The target was a putative bacterial DNase. Its site consisted largely of β-strands, including one near each end of the chain, together with the adjoining loops.

Target sequence: MLYCRIVPPMTGKAIHVMCVHLGLREAHRQAQLAMLAEWVNELPDGEPVLVAGDFNDWRQKTNHPLKVQAGLDEIFTRAHGRPARTFPVQFPLLRLDRIYVKNASASAPTALPLRTWRHLSDHAPLSAEIHL

The starting design was an 84-residue minibinder: MNALLLYVDPDGTARPYFLPDADPDAEIEPPDEPGRTPLLLFPEDGPVTLDFRIDADGNVRVTGPDPAAAARAQARIDRVIAAQ

Here is the predicted structure of the unmutated complex.
């Protein structure tokens, strides 16, 4: 897991960004989710948080714990009622990759088509506009 | 390896591009986002803490408790900016 603190030139608030890749075993994912929630809860109140990653959550068990424990909203679920389909990239069926926000709003969440990006991934890339 | 390419406005509006399974050594051709500062983040080496300071000209300084990790992140950002 990567954590970074970003200080833009024109605001008085830092942006807190986490990039994650959760394990393939359910027990490991549950432990990683608990650690993520603890880290987010230790961040300064009112400052924006962005979490992005591969959650390996084909059973869709991540959104409720992160909302309840850390106040994180999954942006595709907020906009569309369900997470984005990202795997496999040729014919997306599984909802493995997520973007979460806290103290921020998101618009235009998008799973990008393969031709948009020159990379060799079996997952569809995700994007959105985050208003902090 | 997964990557997060994050474009940041001076006012804090941000556009993330989460890129699953990206090659950190591959040439990434990011979209053109005028007026935004690109940051490129790779979570693959376990827990890493970084601090990014963006100045009024869009210059980025990367620091952190692990100087080698900060230097790698700095070099990646410099390449993305140079490709703009």
């Amino acid at each position: 897991m990567l954590y970074c603190r970003i200080v833009p030139p024109m605001t008085g608030k830092a942006i807190h960004v986490m990039c994650v890749h959760l394990g393939l075993r359910e027990a490991h994912r549950q432990a990683q989710l608990a650690m993520l929630a603890e880290w987010v809860n230790e961040l300064p109140d009112g400052e924006p948080v962005l979490v992005a990653g591969d959650f390996n959550d084909w059973r869709q068990k991540t959104n409720h714990p992160l909302k309840v424990q850390a106040g994180l909203d999954e942006i595709f679920t907020r906009a569309h009622g369900r997470p984005a389909r990202t795997f496999p990239v040729q014919f997306p069926l599984l909802r493995l990759d997520r973007i979460y926000v806290k103290n921020a709003s998101a618009s235009a969440p998008t799973a990008l088509p393969l031709r948009t990006w020159r990379h060799l991934s079996d997952h569809a890339p995700l994007s959105a506009e985050i208003h902090l | 390896m997964n990557a997060l390419l994050l474009y940041v406005d001076p006012d804090g509006t941000a556009r993330p591009y989460f890129l699953p399974d990206a090659d950190p050594d591959a040439e990434i051709e990011p979209p053109d986002e005028p007026g935004r500062t690109p940051l490129l983040l790779f979570p693959e080496d376990g827990p890493v803490t970084l601090d990014f300071r963006i100045d009024a000209d869009g210059n980025v300084r990367v620091t952190g408790p692990d100087p080698a990790a900060a230097a790698r992140a700095q070099a990646r950002i410099d390449r993305v900016i140079a490709a703009q």

All structures and binding outcomes described here were computed, and none was measured. The binder's second strand paired with target Leu126 and Ile130, and its fourth with target Tyr3, Arg5 and Val7. Each round made one mutation in the best binder so far, the incumbent.

Round 1 tested F18Q in the second strand, where the phenylalanine lay against target Cys19, Ala52, Gly53, Asp54 and Asp97. The variant was predicted to perform on par with the incumbent and was set aside. Glutamine kept the backbone pairing with target Leu126 and hydrogen-bonded to the Gly53 backbone, perhaps offsetting the lost ring contacts.

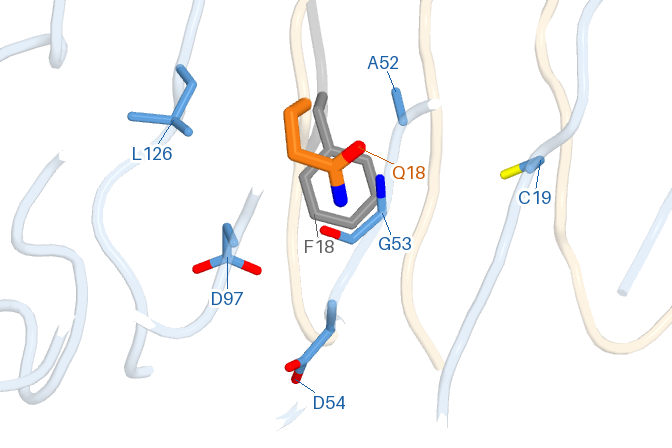
F18Q, with the old side chain in gray, the new in orange, and target Cys19, Ala52, Gly53, Asp54, Asp97 and Leu126 in blue. Here and below, any dashes link polar atoms that lie close in one sampled model; the text follows the consensus of the predictions, so the two can differ.

In round 2, N2M replaced a loop asparagine that hydrogen-bonded to target His21. The variant was no different in predicted binding, and the asparagine stayed. Methionine rested on target His21 and Asp54, apparently an even trade of polar bonding for packing.

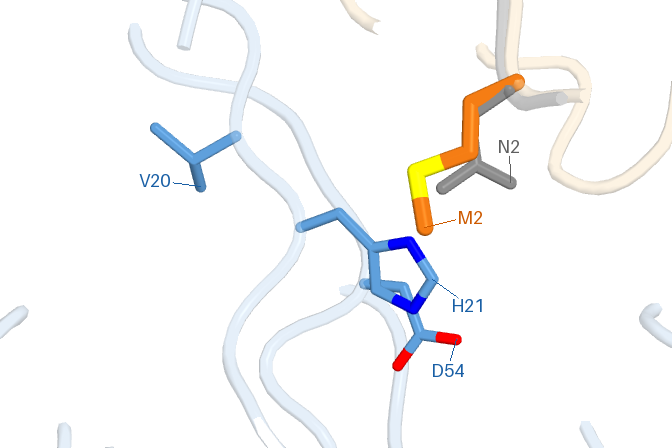
N2M beside target Val20, His21 and Asp54.

Round 3 brought L4Y to the first strand, where the leucine touched target Ala52. The modelled grip loosened greatly, and the mutation was rejected. The variant could not be placed reliably on the target, so its contacts were unknown; a bulky ring with a polar hydroxyl may not have fitted where leucine did.

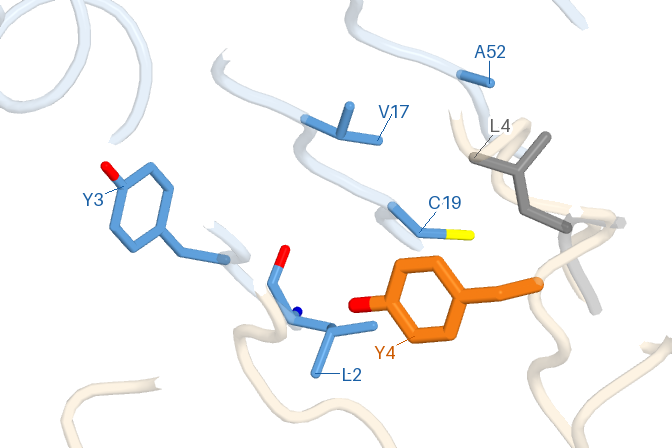
L4Y, superimposed on the earlier design's pose, with target Leu2, Tyr3, Val17, Cys19 and Ala52.

Round 4 made P16V in the second strand, where the proline contacted target Leu50 and Ile130 and its backbone bonded to Ser127. The modelled complex suggested tighter binding, and the variant became the incumbent. Valine kept both hydrophobic contacts and added packing and a backbone hydrogen bond with target Ala128. Proline lacks an amide hydrogen, so supplying one probably improved the pairing of the strands.

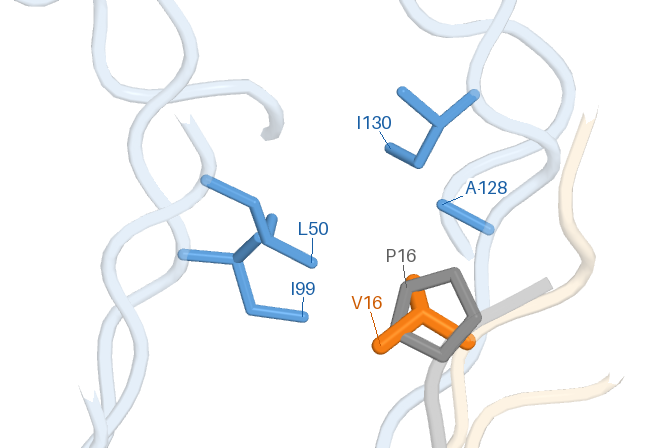
P16V among target Leu50, Ile99, Ala128 and Ile130.

Round 5 evaluated V48A, at a fourth-strand valine that touched target Leu2 and paired with the backbone of Met1 and Tyr3. The result was predicted to bind about as tightly as the incumbent and was not kept. Alanine only grazed target Leu2 and Tyr3, suggesting that this end of the strand contributed little.

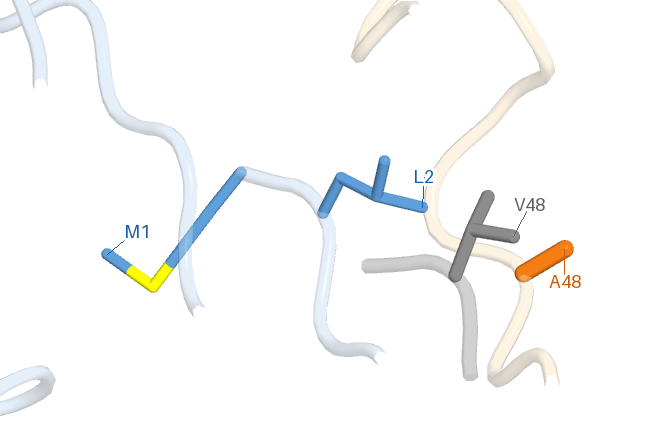
V48A near target Met1 and Leu2.

In round 6, T49D altered the next binder residue, which lay on target Tyr3. The computed effect was neutral, and threonine remained. Aspartate met the same ring, its charge apparently tolerated.

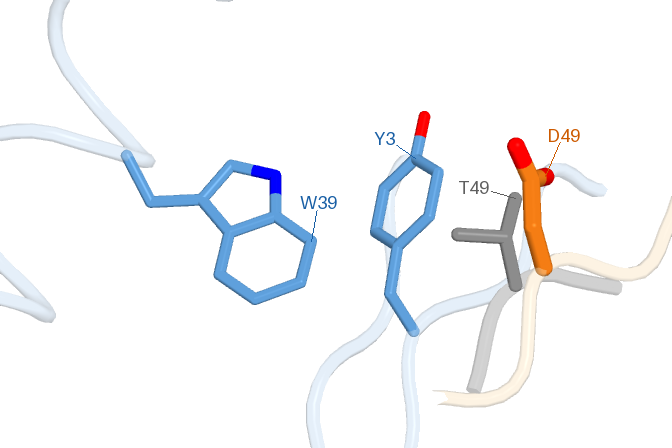
T49D with target Tyr3 and Trp39.

Round 7 introduced P43E at a loop proline touching target Cys19. The variant was predicted to perform better than the incumbent and replaced it. Glutamate reached target His21 and hydrogen-bonded to its backbone. Either that bond or relief from proline's rigid ring could have been responsible.

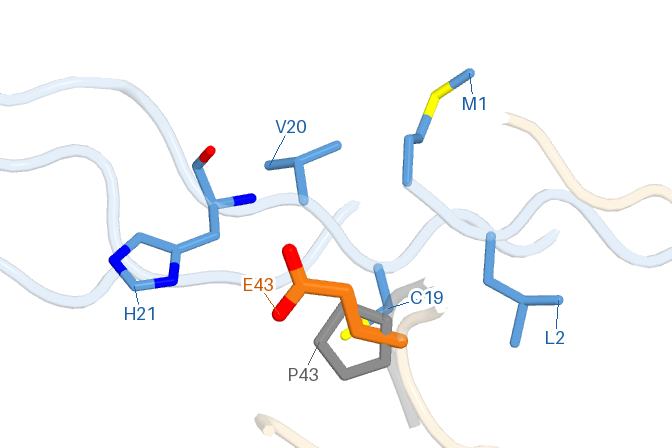
P43E near target Met1, Leu2, Cys19, Val20 and His21.

In round 8, E43A removed the side chain that bonded to target His21. Predicted binding was essentially no different, and glutamate stayed. Alanine touched only target Cys19, so the preceding gain probably owed more to removing proline than to the hydrogen bond.

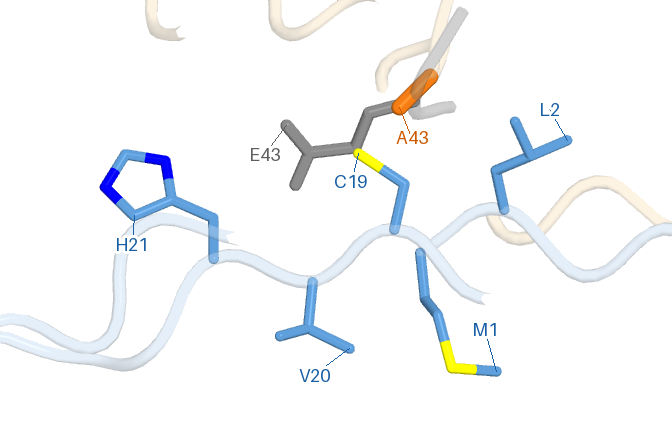
E43A near target Met1, Leu2, Cys19, Val20 and His21.

Round 9 tested F52V in the fourth strand, where the phenylalanine covered target Cys4 and Ile6 and paired with the backbone of Arg5 and Val7. The predicted grip tightened, making this variant the incumbent. Valine kept all those partners, while binder Glu43 gained contacts with target Met1 and Val20, among other shifts. The local contacts did not explain the gain, although a compact, β-branched side chain may have suited the strand better.

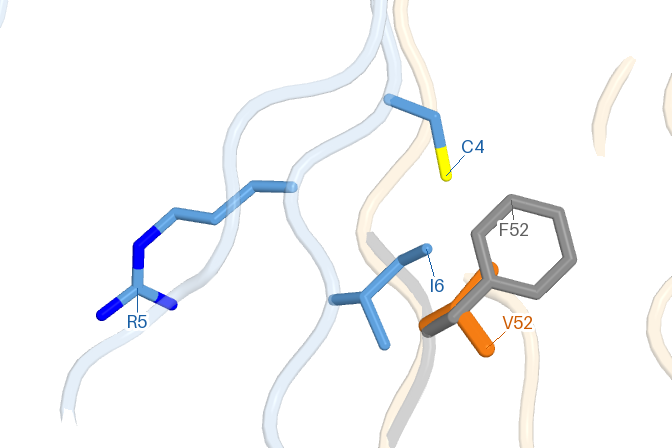
F52V against target Cys4, Arg5 and Ile6.

Round 10 returned, with T49M, to the threonine on target Tyr3. The model suggested no real change in binding, and the incumbent stood. Methionine also reached target Trp39, but the extra contact brought no evident benefit.

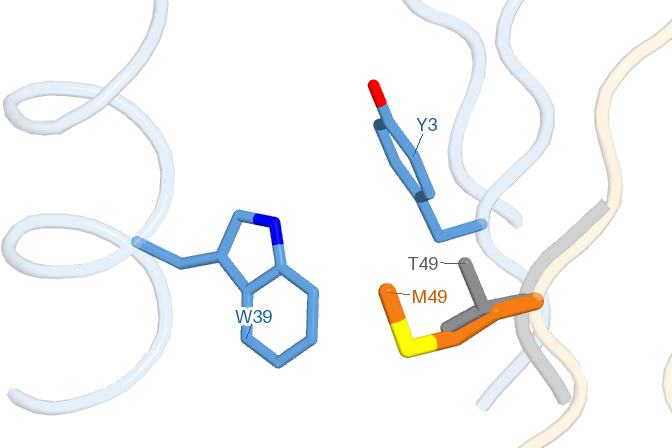
T49M with target Tyr3 and Trp39.

Round 11 examined R15W. This second-strand arginine formed a salt bridge with target Glu129, hydrogen-bonded to Ser127 and touched Ala128. The resulting binder was computed to be about as tight as the incumbent and was passed over. Tryptophan lay across target Ala128 and Glu129, its broad surface possibly making up for the lost polar bonds.

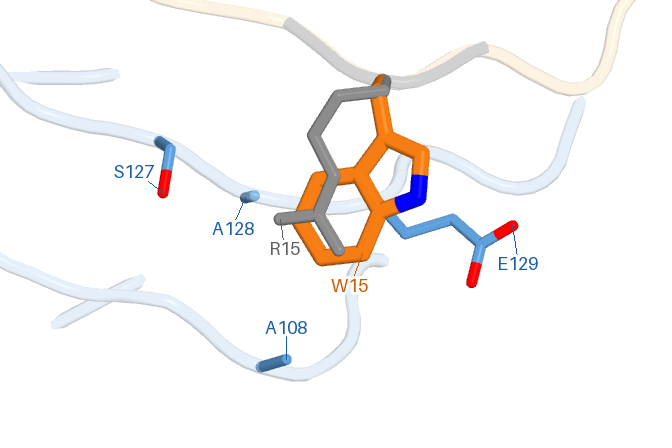
R15W with target Ala108, Ser127, Ala128 and Glu129.

In round 12, P20A changed a loop proline nestled against target Ser121, His123, Ala124 and Pro125. It had no appreciable predicted effect, and proline was retained. Alanine packed only against target His123, but its backbone hydrogen-bonded to Ser121, which may have compensated.

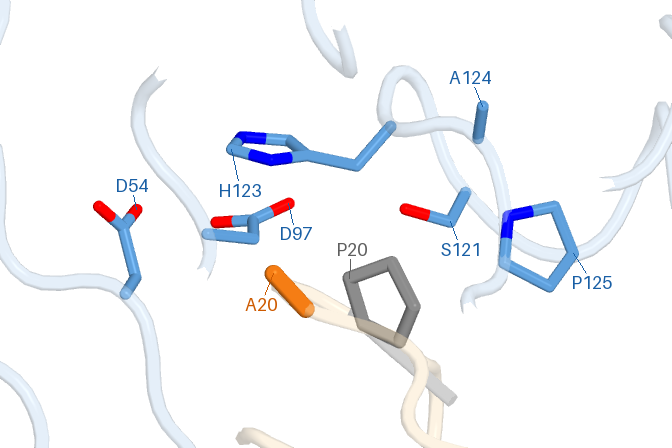
P20A beside target Asp54, Asp97, Ser121, His123, Ala124 and Pro125.

Round 13 tried V52I, enlarging the valine that rested on target Cys4 and Ile6. The variant was predicted to perform level with the incumbent, which stood. Isoleucine preserved the packing and backbone pairing, consistent with a preference for β-branched residues here.

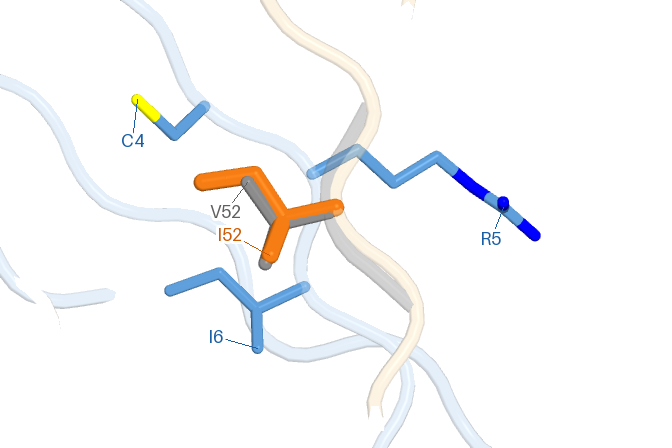
V52I against target Cys4, Arg5 and Ile6.

Round 14 repeated E43A, now alongside binder Val52, with the glutamate touching target Met1, Cys19 and Val20 and bonding to His21. Computed binding was again about the same, and glutamate stayed. Alanine retained only target Cys19, further suggesting that the longer side chain was dispensable.

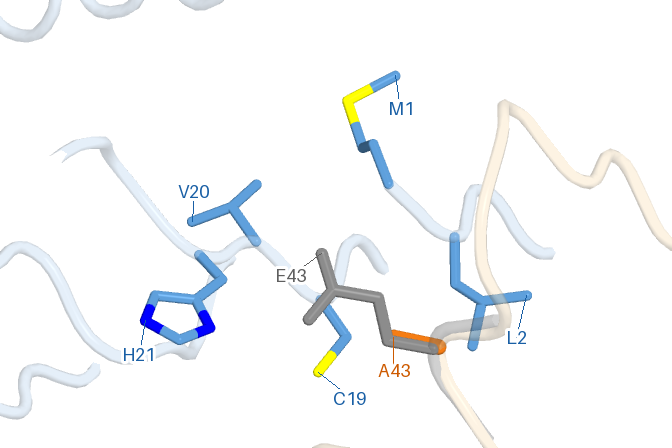
E43A with target Met1, Leu2, Cys19, Val20 and His21.

Round 15 made L50F in the fourth strand, where the leucine met target Leu2 and Cys4 and paired with Tyr3 and Arg5. The modelled grip neither tightened nor loosened, so leucine remained. Phenylalanine made the same contacts, implying room for either hydrophobic shape.

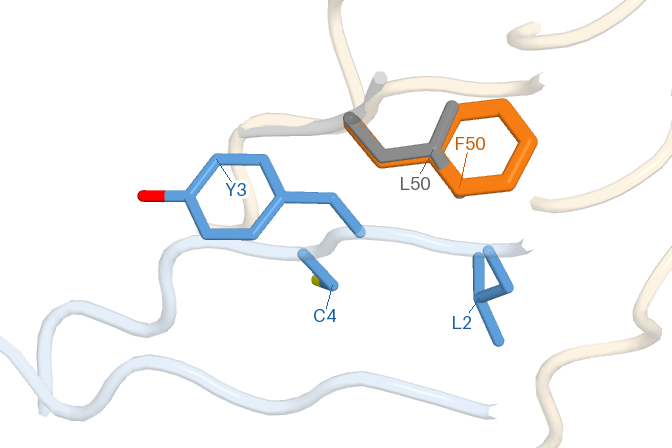
L50F against target Leu2, Tyr3 and Cys4.

In round 16, D55V replaced a fourth-strand aspartate that merely brushed target Pro9. The modelled complex suggested unchanged binding, and the mutation was not adopted. Valine made equally scant contact, probably lying too far out to matter.

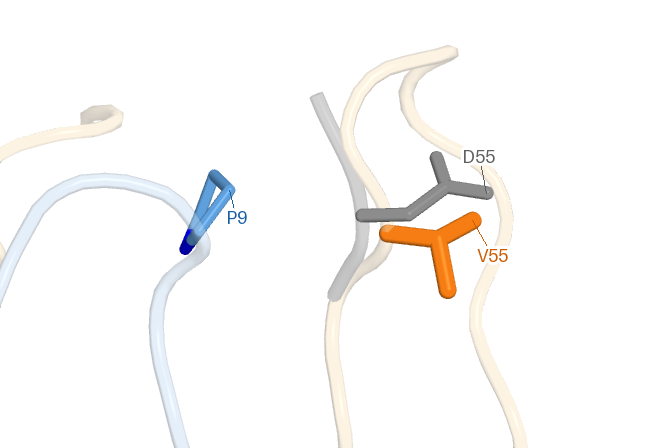
D55V near target Pro9.

The best design overall was P16V/P43E/F52V, predicted to bind far better than the start, with a confidently modelled interface.

Its sequence: MNALLLYVDPDGTARVYFLPDADPDAEIEPPDEPGRTPLLLFEEDGPVTLDVRIDADGNVRVTGPDPAAAARAQARIDRVIAAQ

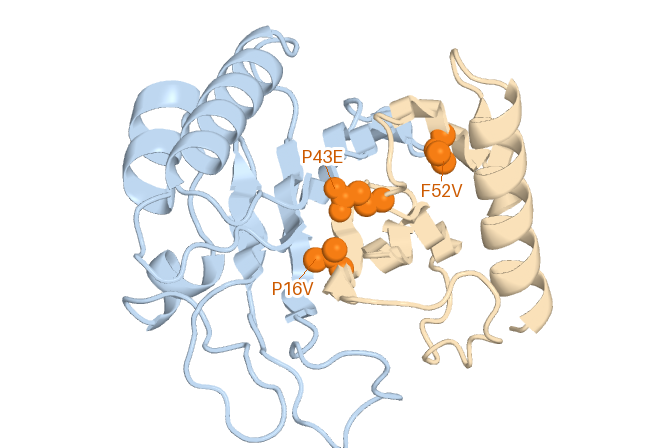
The final complex, with the target in pale blue, the binder in pale orange and the side chains of P16V/P43E/F52V as orange spheres.

For this target, the predictions favored a binder that paired its backbone with both terminal strands and laid hydrophobic side chains against them. At binder position 16 they favored valine, touching target Leu50, Ala128 and Ile130, and at position 52 valine or isoleucine, over target Cys4 and Ile6. Binder position 50 accepted leucine or phenylalanine, loop position 43 accepted glutamate or alanine, and position 4 did best left as leucine. The substitutions tried at binder positions 2, 15, 18, 20, 48, 49 and 55 made little predicted difference, even when contacts came or went. The choices to avoid, on the same computed evidence, were proline at 16 or 43, phenylalanine at 52 and, above all, tyrosine at 4.